Editing an antibody against a Nitrospirota nucleotidyl transferase domain protein

The target is a polymerase nucleotidyl transferase domain-containing protein from Nitrospirota, or possibly one domain of it: MEVKKTIDIQKLIKICRRHKINFLAIFGSYARGDYSEKSDLDLLIRFSEEVDDEITLLDFVGIEQELSEELQVKVDLLTEDSISPYIKKYIMDDLKVIYNEG

The starting antibody Fv is: VH: EVKLVESGGGLVKPGGSLKLSCAASGFTSKLGLWSWVRQTPEKRLEWVVSIIDESNIYYLDSVKGRFTVSRDNARNILYLQMTSLRSEDTAMYFCAREQQGYSKDSYAALVWGAGTSVTVSS VL: DVLMTQTPLSLPVSLGDQASISCRSSQTLLYDDGNSYLDWFLQKPGQSPKLLIYKASNRASGVPDRFSGSGSGTDFTLKISRVEAEDLGVYYCFQNLELPRTFGGGTKLEIK

Modelled complex:
């Protein structure tokens, strides 16, 4: 019996809340359950309105790196408001919402 | 800091083959349309092919069956295998990829390489 | 496919003039988020296209405020309030809503 590495969801939530992320969802292979050790953890997020105007590229990359290090998986981080309509449609096929507070 | 570098263009005779490569660096996400766009001698821009993954590939009708796109995510390289080349395939071939935004005020920007020239001539 | 029609095809100007370029799409580019997914690019000789305007009216980073975009749905306009030599080249409109993504035929901005 093989045990797949699972994501520490509570740690994921804690880090995201500290950065004022009020919407968090998983998509891609982790949402479908067909991931491997090499698979990225694909996350879709939204920052709270109070923070969104202040986020810089450096902040964003820093959050992605923190998540990757703490969860020991490569994180691919996307914001809901900044993706193209076609990519948004592509993501929605397998989206699993973790929390939505706004 | 984001960069696309194309290579593999050249002069070939009709019916010949070429393989183009596009090396990417500095992109924050693997997700986004990654494309080959060509500019004809008449300066018309044509969207030749776009790929998200192996199941989401969209070819220009005139190249279907002759061109094959693939991507190597580990090496961050996009390929275009061209076969049965015709004179109308003569163009500057650009690699283009969406750089995803990171906030409400940013935008998924299309980043272009400098292009690689393909000439199909007898 | 969404057909993009640009006018004029050639736009001769004197430096300091205002320039105006029109783009019309064969179907609406307005998405349910309230944005029209119409971009403008400038291609200078020997260069790849560079983004000027996204979502109809938003200037890309580093683009001077003499460039402005307007319009919604199917009819769009790019204006340059005072043309400078660095603005010369070919302007393309581009729809970023439907696949295949499509370009207008281009407008060459050149000195008369």
């Amino acid at each position: 019996m093989e045990v797949k590495k699972t994501i520490d969801i509570q740690k994921l939530i804690k880090i995201c809340r500290r950065h004022k992320i009020n919407f968090l969802a998983i998509f891609g292979s982790y949402a479908r359950g067909d991931y491997s050790e090499k698979s990225d953890l694909d996350l879709l997020i939204r920052f709270s309105e109070e923070v969104d105007d202040e986020i810089t590229l450096l902040d964003f990359v820093g959050i992605e790196q923190e998540l990757s290090e703490e969860l020991q998986v490569k994180v691919d981080l996307l914001t809901e408001d900044s993706i193209s309509p076609y990519i948004k449609k592509y993501i929605m096929d397998d989206l699993k919402v973790i929390y939505n507070e706004g | 800091e984001v960069k696309l570098v194309e290579s593999g263009g050249g002069l070939v005779k009709p019916g010949g083959s070429l393989k183009l490569s596009c090396a990417a660096s500095g992109f924050t996400s693997k997700l986004g349309l990654w494309s080959w766009v060509r500019q004809t001698p008449e300066k018309r821009l044509e969207w030749v092919v776009s790929i998200i993954d192996e199941s989401n590939i969209y070819y220009l009708d005139s190249v279907k069956g002759r061109f094959t796109v693939s991507r190597d995510n580990a090496r961050n390289i996009l390929y275009l295998q061209m076969t049965s080349l015709r004179s109308e395939d003569t163009a500057m071939y650009f690699c283009a990829r969406e750089q995803q935004g990171y906030s409400k005020d940013s935008y998924a920007a299309l980043v272009w390489g400098a292009g690689t020239s393909v000439t199909v001539s007898s | 496919d969404v057909l993009m029609t640009q006018t004029p095809l050639s736009l001769p100007v004197s430096l300091g003039d205002q320039a105006s370029i029109s783009c019309r799409s064969s179907q609406t580019l307005l998405y349910d988020d309230g944005n029209s997914y119409l971009d403008w690019f400038l291609q200078k000789p020997g260069q790849s296209p560079k983004l000027l305007i996204y979502k109809a009216s938003n200037r890309a980073s580093g683009v001077p405020d003499r460039f402005s975009g307007s319009g919604s749905g199917t009819d769009f306009t790019l204006k340059i309030s005072r043309v400078e030599a660095e603005d010369l080249g070919v302007y393309y409109c581009f729809q970023n809503l439907e696949l295949p993504r499509t370009f207008g035929g281009g407008t060459k901005l050149e000195i008369k």

The site spans a target strand at Asp76 to Thr79, a loop at Asp81 to Ser84, a helix at Pro85 to Ile91, and a neighbouring stretch from Phe47 to Glu64. Numbering is sequential along each chain. All structures are predicted, and every outcome comes from scoring those models rather than from measurement. Each variant is made from, and compared with, the best design so far.

1. Problem: What does heavy-chain p.Thr28Ser + p.Ile52Leu do? Solution: Predicted affinity is about unchanged, so the starting design stays. Heavy-chain position 28 only grazes the target either way. In CDR-H2, leucine rests against target Ile87 and Tyr90 as isoleucine does, suggesting that either hydrophobic shape fits.

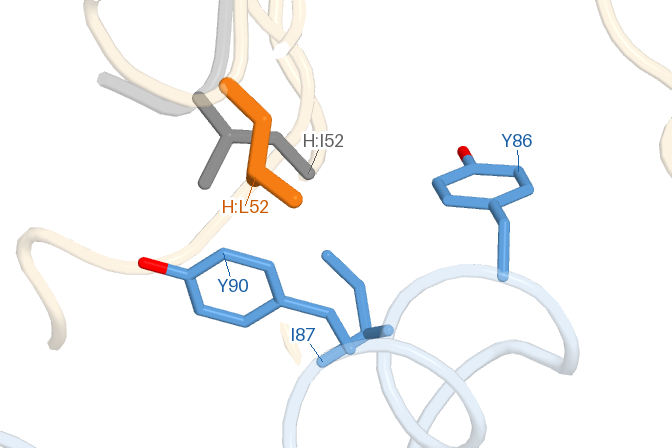
Heavy-chain p.Ile52Leu beside target Tyr86, Ile87 and Tyr90, with the old side chain gray, the new one orange and target residues blue. Each close-up shows one of several predicted models, with close polar atoms joined by dashes; some don't hold up in repeat predictions, and the text doesn't count them.

2. Problem: How does heavy-chain p.Tyr102Leu + p.Lys104Tyr fare? Solution: The predicted effect is negative, and the edits are dropped. In CDR-H3, Tyr102 covers target Ile55, Thr56, Leu57 and Phe60, whereas leucine reaches only Leu57. Heavy-chain position 104 also loses its backbone hydrogen bond to target Asp52. Either loss could matter.

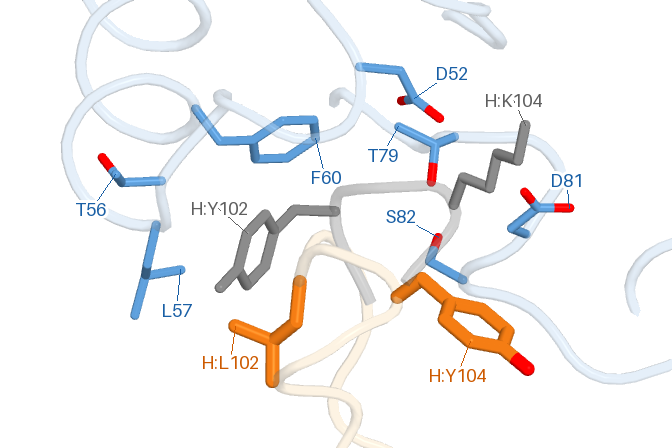
Heavy-chain p.Tyr102Leu + p.Lys104Tyr with target Asp52, Leu57, Phe60 and Asp81.

3. Problem: What follows from heavy-chain p.Ile52Met + p.Tyr102Gln? Solution: The variant is inferior by the score and is set aside. Methionine preserves the contacts with target Ile87 and Tyr90, but glutamine gives up target Ile55 and Thr56. A slimmer, polar side chain probably covers this largely hydrophobic patch less well than a ring.

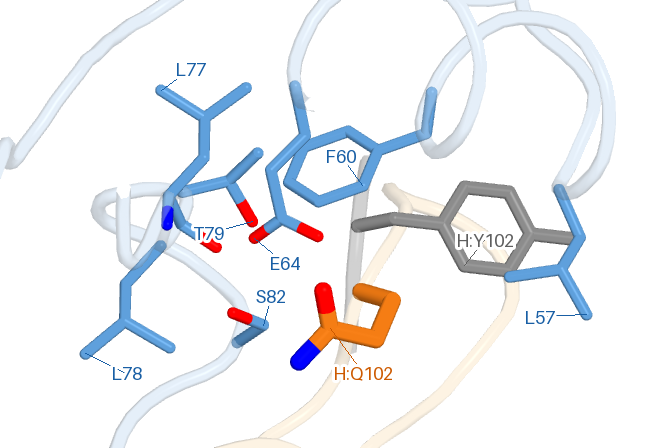
Heavy-chain p.Tyr102Gln near target Leu57 and Phe60.

4. Problem: What is the effect of heavy-chain p.Asn56Tyr + p.Asp105Lys? Solution: Predicted affinity rises, and both edits carry forward. Heavy-chain Asp105 sits close to target Asp53, so lysine plausibly relieves a repulsion, although it makes little direct contact. Heavy-chain position 56 loses its contact with target Tyr90, while heavy-chain Gln100 gains a hydrogen bond to the target Ser84 backbone.

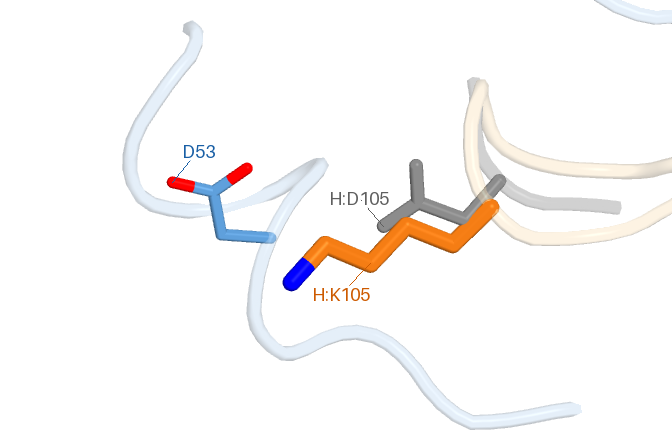
Heavy-chain p.Asp105Lys near target Asp53.

5. Problem: How does heavy-chain p.Gly32Asp + p.Gln100Thr compare? Solution: Predicted affinity falls, and neither edit is kept. Threonine, shorter than glutamine, still touches target Ile83 but misses Leu78 and the Ser84 backbone. The new CDR-H1 aspartate finds no partner, and its charge may be unwelcome near hydrophobic target Ile87.

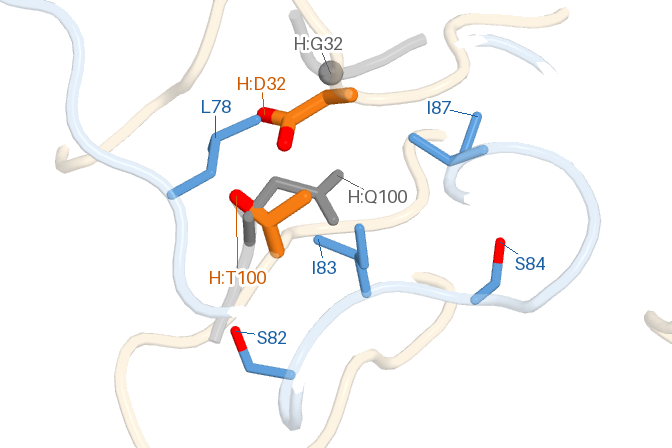
Heavy-chain p.Gly32Asp + p.Gln100Thr with target Leu78, Ile83, Ser84 and Ile87.

6. Problem: What happens with heavy-chain p.Ser29Tyr + p.Ile52Ala? Solution: The predicted effect is strongly negative, so the pair is discarded. In CDR-H1, Ser29 hydrogen-bonds to target Asp76, whereas tyrosine makes no lasting contact. Alanine seems too small to replace isoleucine against target Ile87 and Tyr90. Both edits remove contacts, so their shares are unclear.

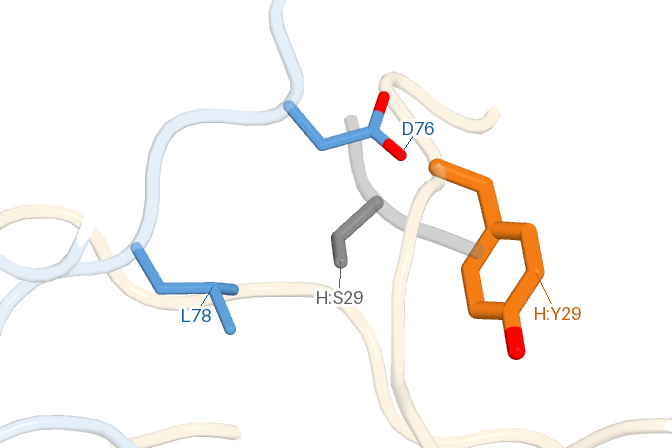
Heavy-chain p.Ser29Tyr near target Asp76 and Leu78.

7. Problem: What does heavy-chain p.Ser106Ala + p.Tyr107Gln bring? Solution: The variant is superior by the score and becomes the best design so far. Heavy-chain Tyr107 has no steady partner, but glutamine hydrogen-bonds to the backbone of target Asp81 and lies against Ser82. A flexible amide plausibly suits this polar loop. Heavy-chain position 106 stays marginal.

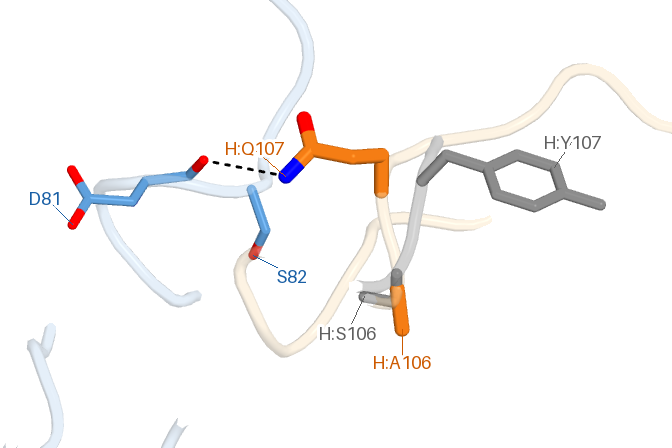
Heavy-chain p.Ser106Ala + p.Tyr107Gln beside target Asp81 and Ser82.

8. Problem: Does heavy-chain p.Tyr56Val + p.Tyr102Phe alter the prediction? Solution: The predicted effect is neutral, and neither edit is adopted. Neither residue at heavy-chain position 56 engages the target steadily. Phenylalanine covers the same patch as tyrosine, losing only the hydrogen bond to the target Leu57 backbone. The ring appears to matter more than its hydroxyl.

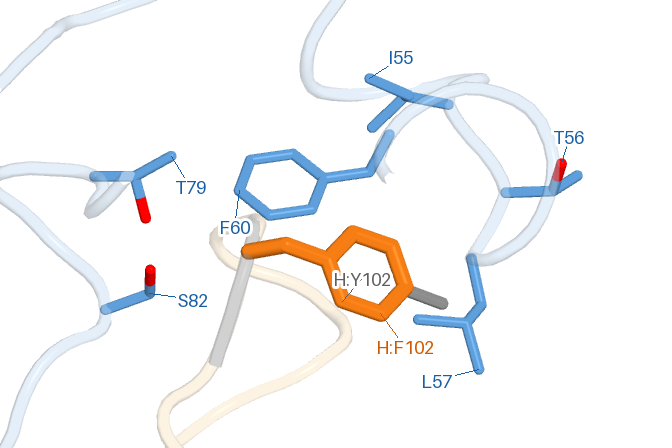
Heavy-chain p.Tyr102Phe with target Ile55, Thr56, Leu57 and Phe60.

9. Problem: Where does heavy-chain p.Ile52Leu + p.Ile57Phe stand? Solution: It is about level by the score, so nothing carries forward. Both positions lose contact with target Tyr86, but leucine retains Ile87 and Tyr90. Heavy-chain Asp53 and Tyr56 pick up target Tyr90, perhaps compensating.

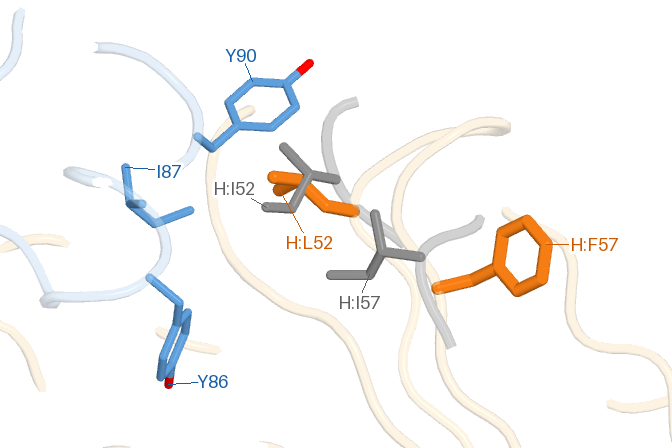
Heavy-chain p.Ile52Leu + p.Ile57Phe near target Tyr86, Ile87 and Tyr90.

10. Problem: What comes of heavy-chain p.Ser29Arg + p.Gly101Phe? Solution: Predicted affinity falls sharply, and the variant is dropped. Arginine trades the hydrogen bond to target Asp76 for a salt bridge with Glu64 and a bond to the Leu77 backbone. Phenylalanine loses glycine's backbone-to-backbone bond with target Ser82, and the antibody shifts position. A bulky ring may not fit where CDR-H3 hugs this loop.

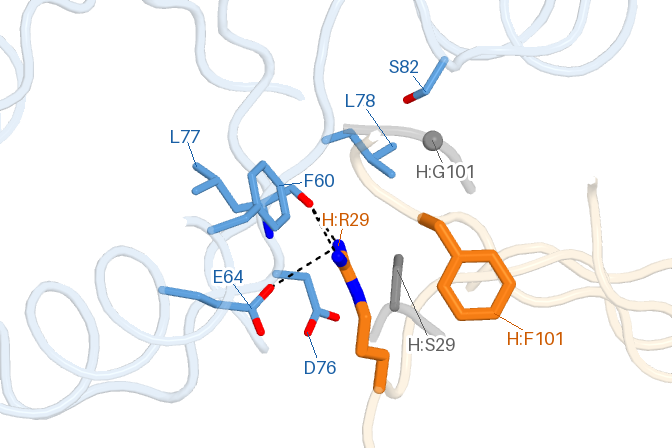
Heavy-chain p.Ser29Arg + p.Gly101Phe with target Glu64, Asp76, Leu77 and Ser82.

11. Problem: What does light-chain p.Leu99Ile + p.Arg101Val do? Solution: Predicted affinity holds steady, and the edits are not retained. In CDR-L3, isoleucine meets target Tyr86 as leucine does, while position 101 only brushes it. The hydrophobic contact is preserved, which fits the outcome.

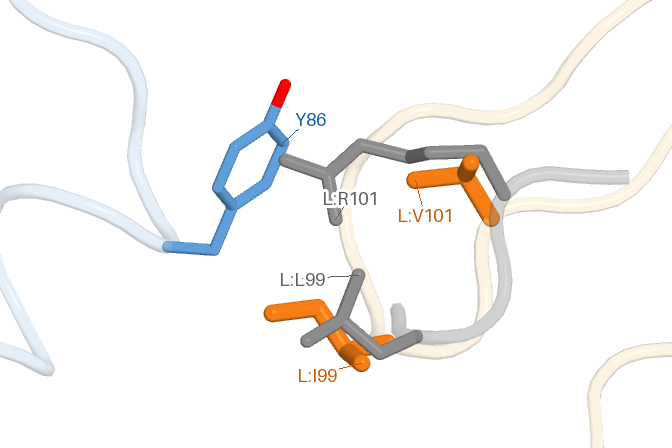
Light-chain p.Leu99Ile + p.Arg101Val beside target Tyr86.

12. Problem: How does heavy-chain p.Gly101Val + p.Tyr102Phe perform? Solution: It is far inferior by the score and is set aside. Valine loses both of glycine's hydrogen bonds to target Ser82. Phenylalanine still covers its patch and is tolerated in variant 8, so valine is the likelier cause, perhaps by restricting the loop's backbone.

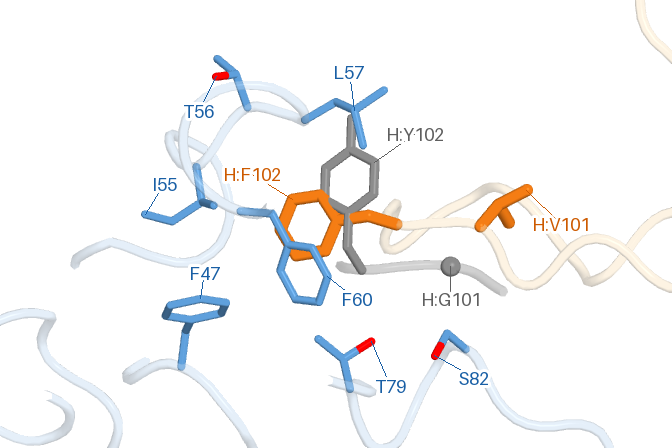
Heavy-chain p.Gly101Val + p.Tyr102Phe with target Leu57, Phe60, Thr79 and Ser82.

13. Problem: What results from heavy-chain p.Glu98Ile + light-chain p.Asn96Tyr? Solution: The predicted effect is strongly negative, and neither edit stays. Isoleucine cannot reproduce glutamate's hydrogen bond to target Ser84, and heavy-chain Gln100 loses its bond there too. Light-chain position 96 gives up a faint contact with target Pro85. Disruption of the polar network around target Ser84 is a plausible cause.

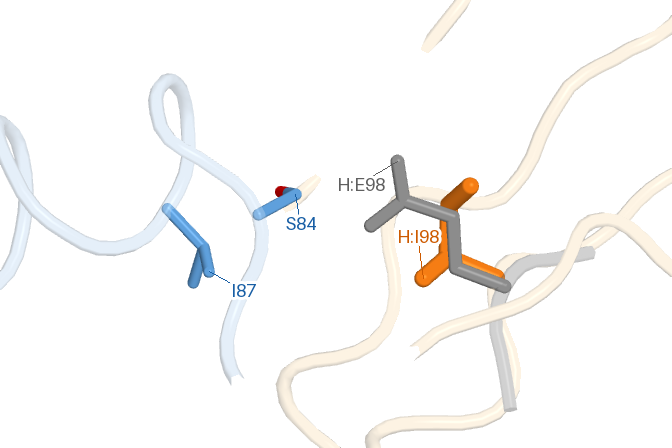
Heavy-chain p.Glu98Ile near target Ser84 and Ile87.

14. Problem: How does heavy-chain p.Gly101Leu + light-chain p.Leu97Ala compare? Solution: The variant is far inferior by the score and is discarded. The complex cannot be modelled reliably, so its contacts are unknown. Light-chain Leu97 only skims target Pro85 and Lys89 beforehand, so suspicion falls on replacing the glycine bonded to target Ser82.

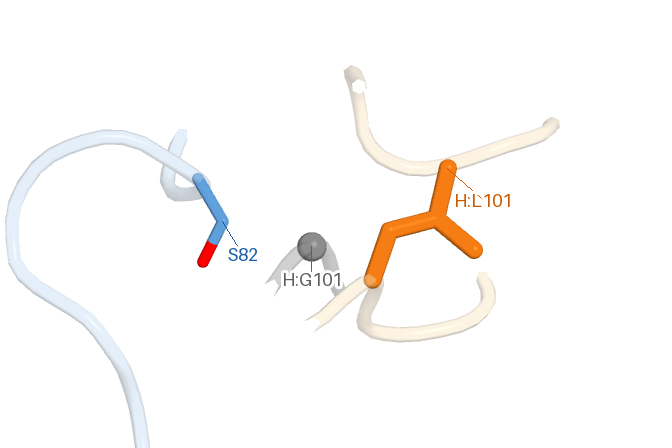
Heavy-chain p.Gly101Leu near target Ser82.

15. Problem: What is the effect of heavy-chain p.Ser29Lys + p.Ser103Gly? Solution: Predicted affinity falls steeply, and the pair is dropped. Lysine replaces serine's single hydrogen bond with salt bridges to target Glu64 and Asp76. The backbone bond from heavy-chain position 103 moves from target Ser82 to Thr79. These contacts do not readily explain the fall, though glycine may loosen CDR-H3.

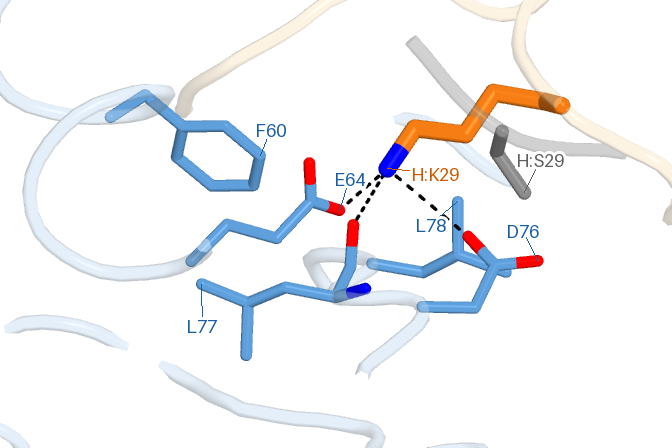
Heavy-chain p.Ser29Lys with target Glu64, Asp76, Leu77 and Leu78.

16. Problem: What follows from heavy-chain p.Ser29Lys + p.Ala108Ser? Solution: The predicted effect is positive, and both edits carry forward. Lysine again bridges acidic target Glu64 and Asp76, bonds to the Leu77 backbone and rests on Leu78. Serine gives up alanine's packing on target Ile83 and Ser84 but adds a hydrogen bond to the Ser82 backbone. Either edit may help, and the contrast with variant 15 casts suspicion on p.Ser103Gly.

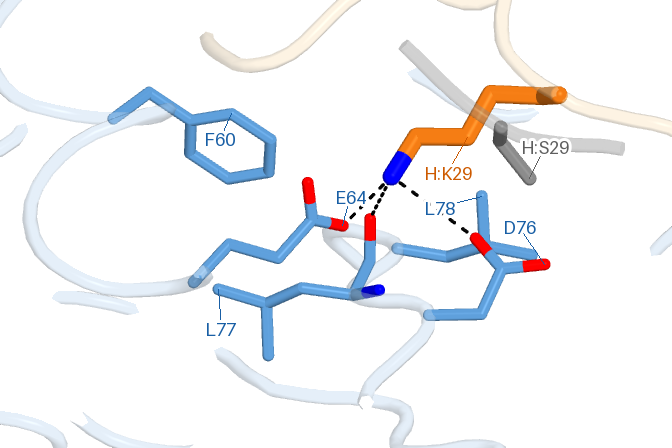
Heavy-chain p.Ser29Lys among target Phe60, Glu64, Asp76, Leu77 and Leu78.

17. Problem: What happens with heavy-chain p.Ile52Leu + p.Ser103Phe? Solution: Predicted affinity falls markedly, so neither edit is kept. Serine touches the target lightly, whereas phenylalanine occupies the patch from target Ile55 to Phe60, and heavy-chain Tyr102 loses target Ile55 and Thr56. The two rings seem to compete. Leucine again loses target Tyr86, but it is tolerated in variants 1 and 9.

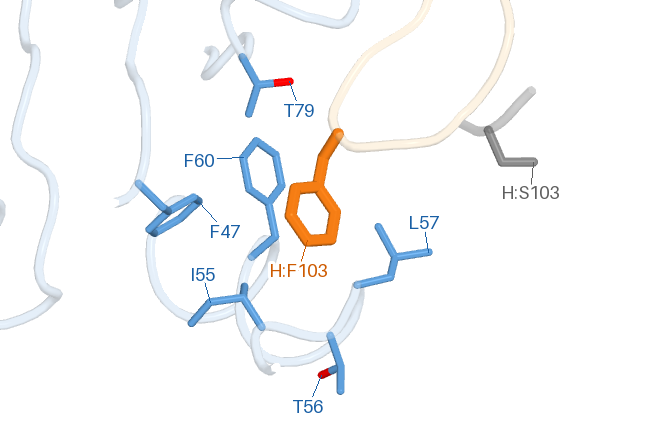
Heavy-chain p.Ser103Phe with target Ile55, Thr56, Leu57 and Phe60, the old binder overlaid on the new pose.

18. Problem: How does heavy-chain p.Ser55Asp + p.Tyr102Thr fare? Solution: It is much inferior by the score and is not adopted. Aspartate gains a hydrogen bond to target Tyr90 where serine has no steady contact. Threonine, however, retains only target Phe60 from the patch that tyrosine covers. The missing ring probably outweighs the new bond.

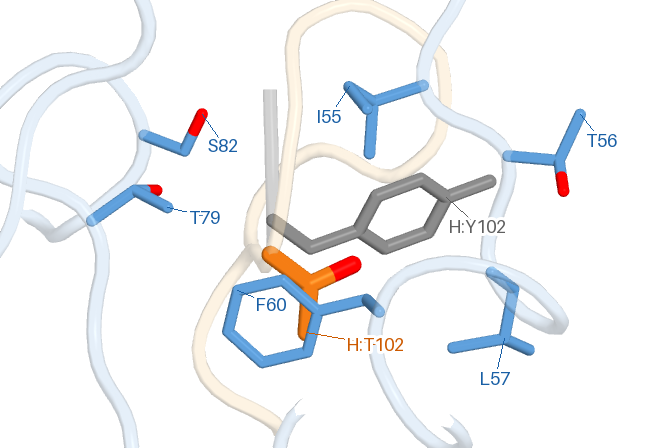
Heavy-chain p.Tyr102Thr near target Ile55, Thr56, Leu57 and Phe60.

The best design overall is variant 16, carrying heavy-chain p.Ser29Lys + p.Asn56Tyr + p.Asp105Lys + p.Ser106Ala + p.Tyr107Gln + p.Ala108Ser. It is far superior to the start by the score, and its interface is modelled with confidence.

Its sequence is: VH: EVKLVESGGGLVKPGGSLKLSCAASGFTKKLGLWSWVRQTPEKRLEWVVSIIDESYIYYLDSVKGRFTVSRDNARNILYLQMTSLRSEDTAMYFCAREQQGYSKKAQSALVWGAGTSVTVSS VL: DVLMTQTPLSLPVSLGDQASISCRSSQTLLYDDGNSYLDWFLQKPGQSPKLLIYKASNRASGVPDRFSGSGSGTDFTLKISRVEAEDLGVYYCFQNLELPRTFGGGTKLEIK

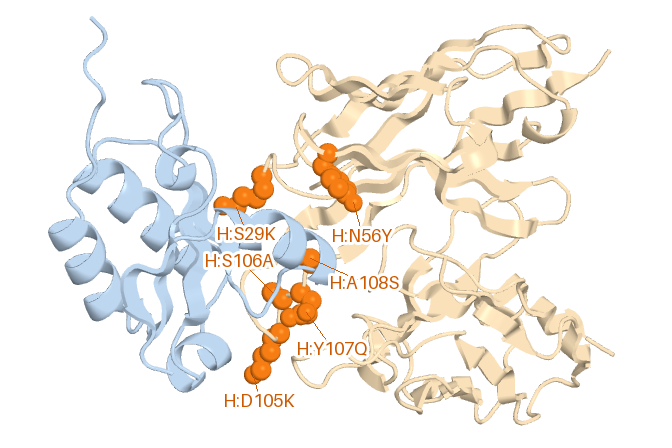
The final complex, with the target pale blue, the binder pale orange and the side chains that differ from the start as orange spheres.

The predictions favor an aromatic ring at heavy-chain position 102 for the target patch around Leu57 and Phe60. They also favor a hydrophobe such as isoleucine or leucine at heavy-chain 52 against target Ile87 and Tyr90. Heavy-chain Leu31 and Leu33 and light-chain Tyr31, Tyr37, Leu97 and Leu99 add packing along the same target helix.

The target loop from Asp81 to Ser84 appears to want close backbone contact and hydrogen-bonding partners, supplied by heavy-chain Glu98, Gly101, Gln107 and Ser108. For the acidic surfaces, the favored designs place heavy-chain Lys29 between target Glu64 and Asp76, and heavy-chain Lys104 and Lys105 near target Glu49, Asp52 and Asp53.

Since the edits come in pairs, individual effects remain inferences. Within the heavy chain, the predictions argue against replacing Gly101 or Ser103, removing the ring at 102, shrinking Ile52 to alanine, losing the polar reach of Glu98 or Gln100, or leaving an acid at 105.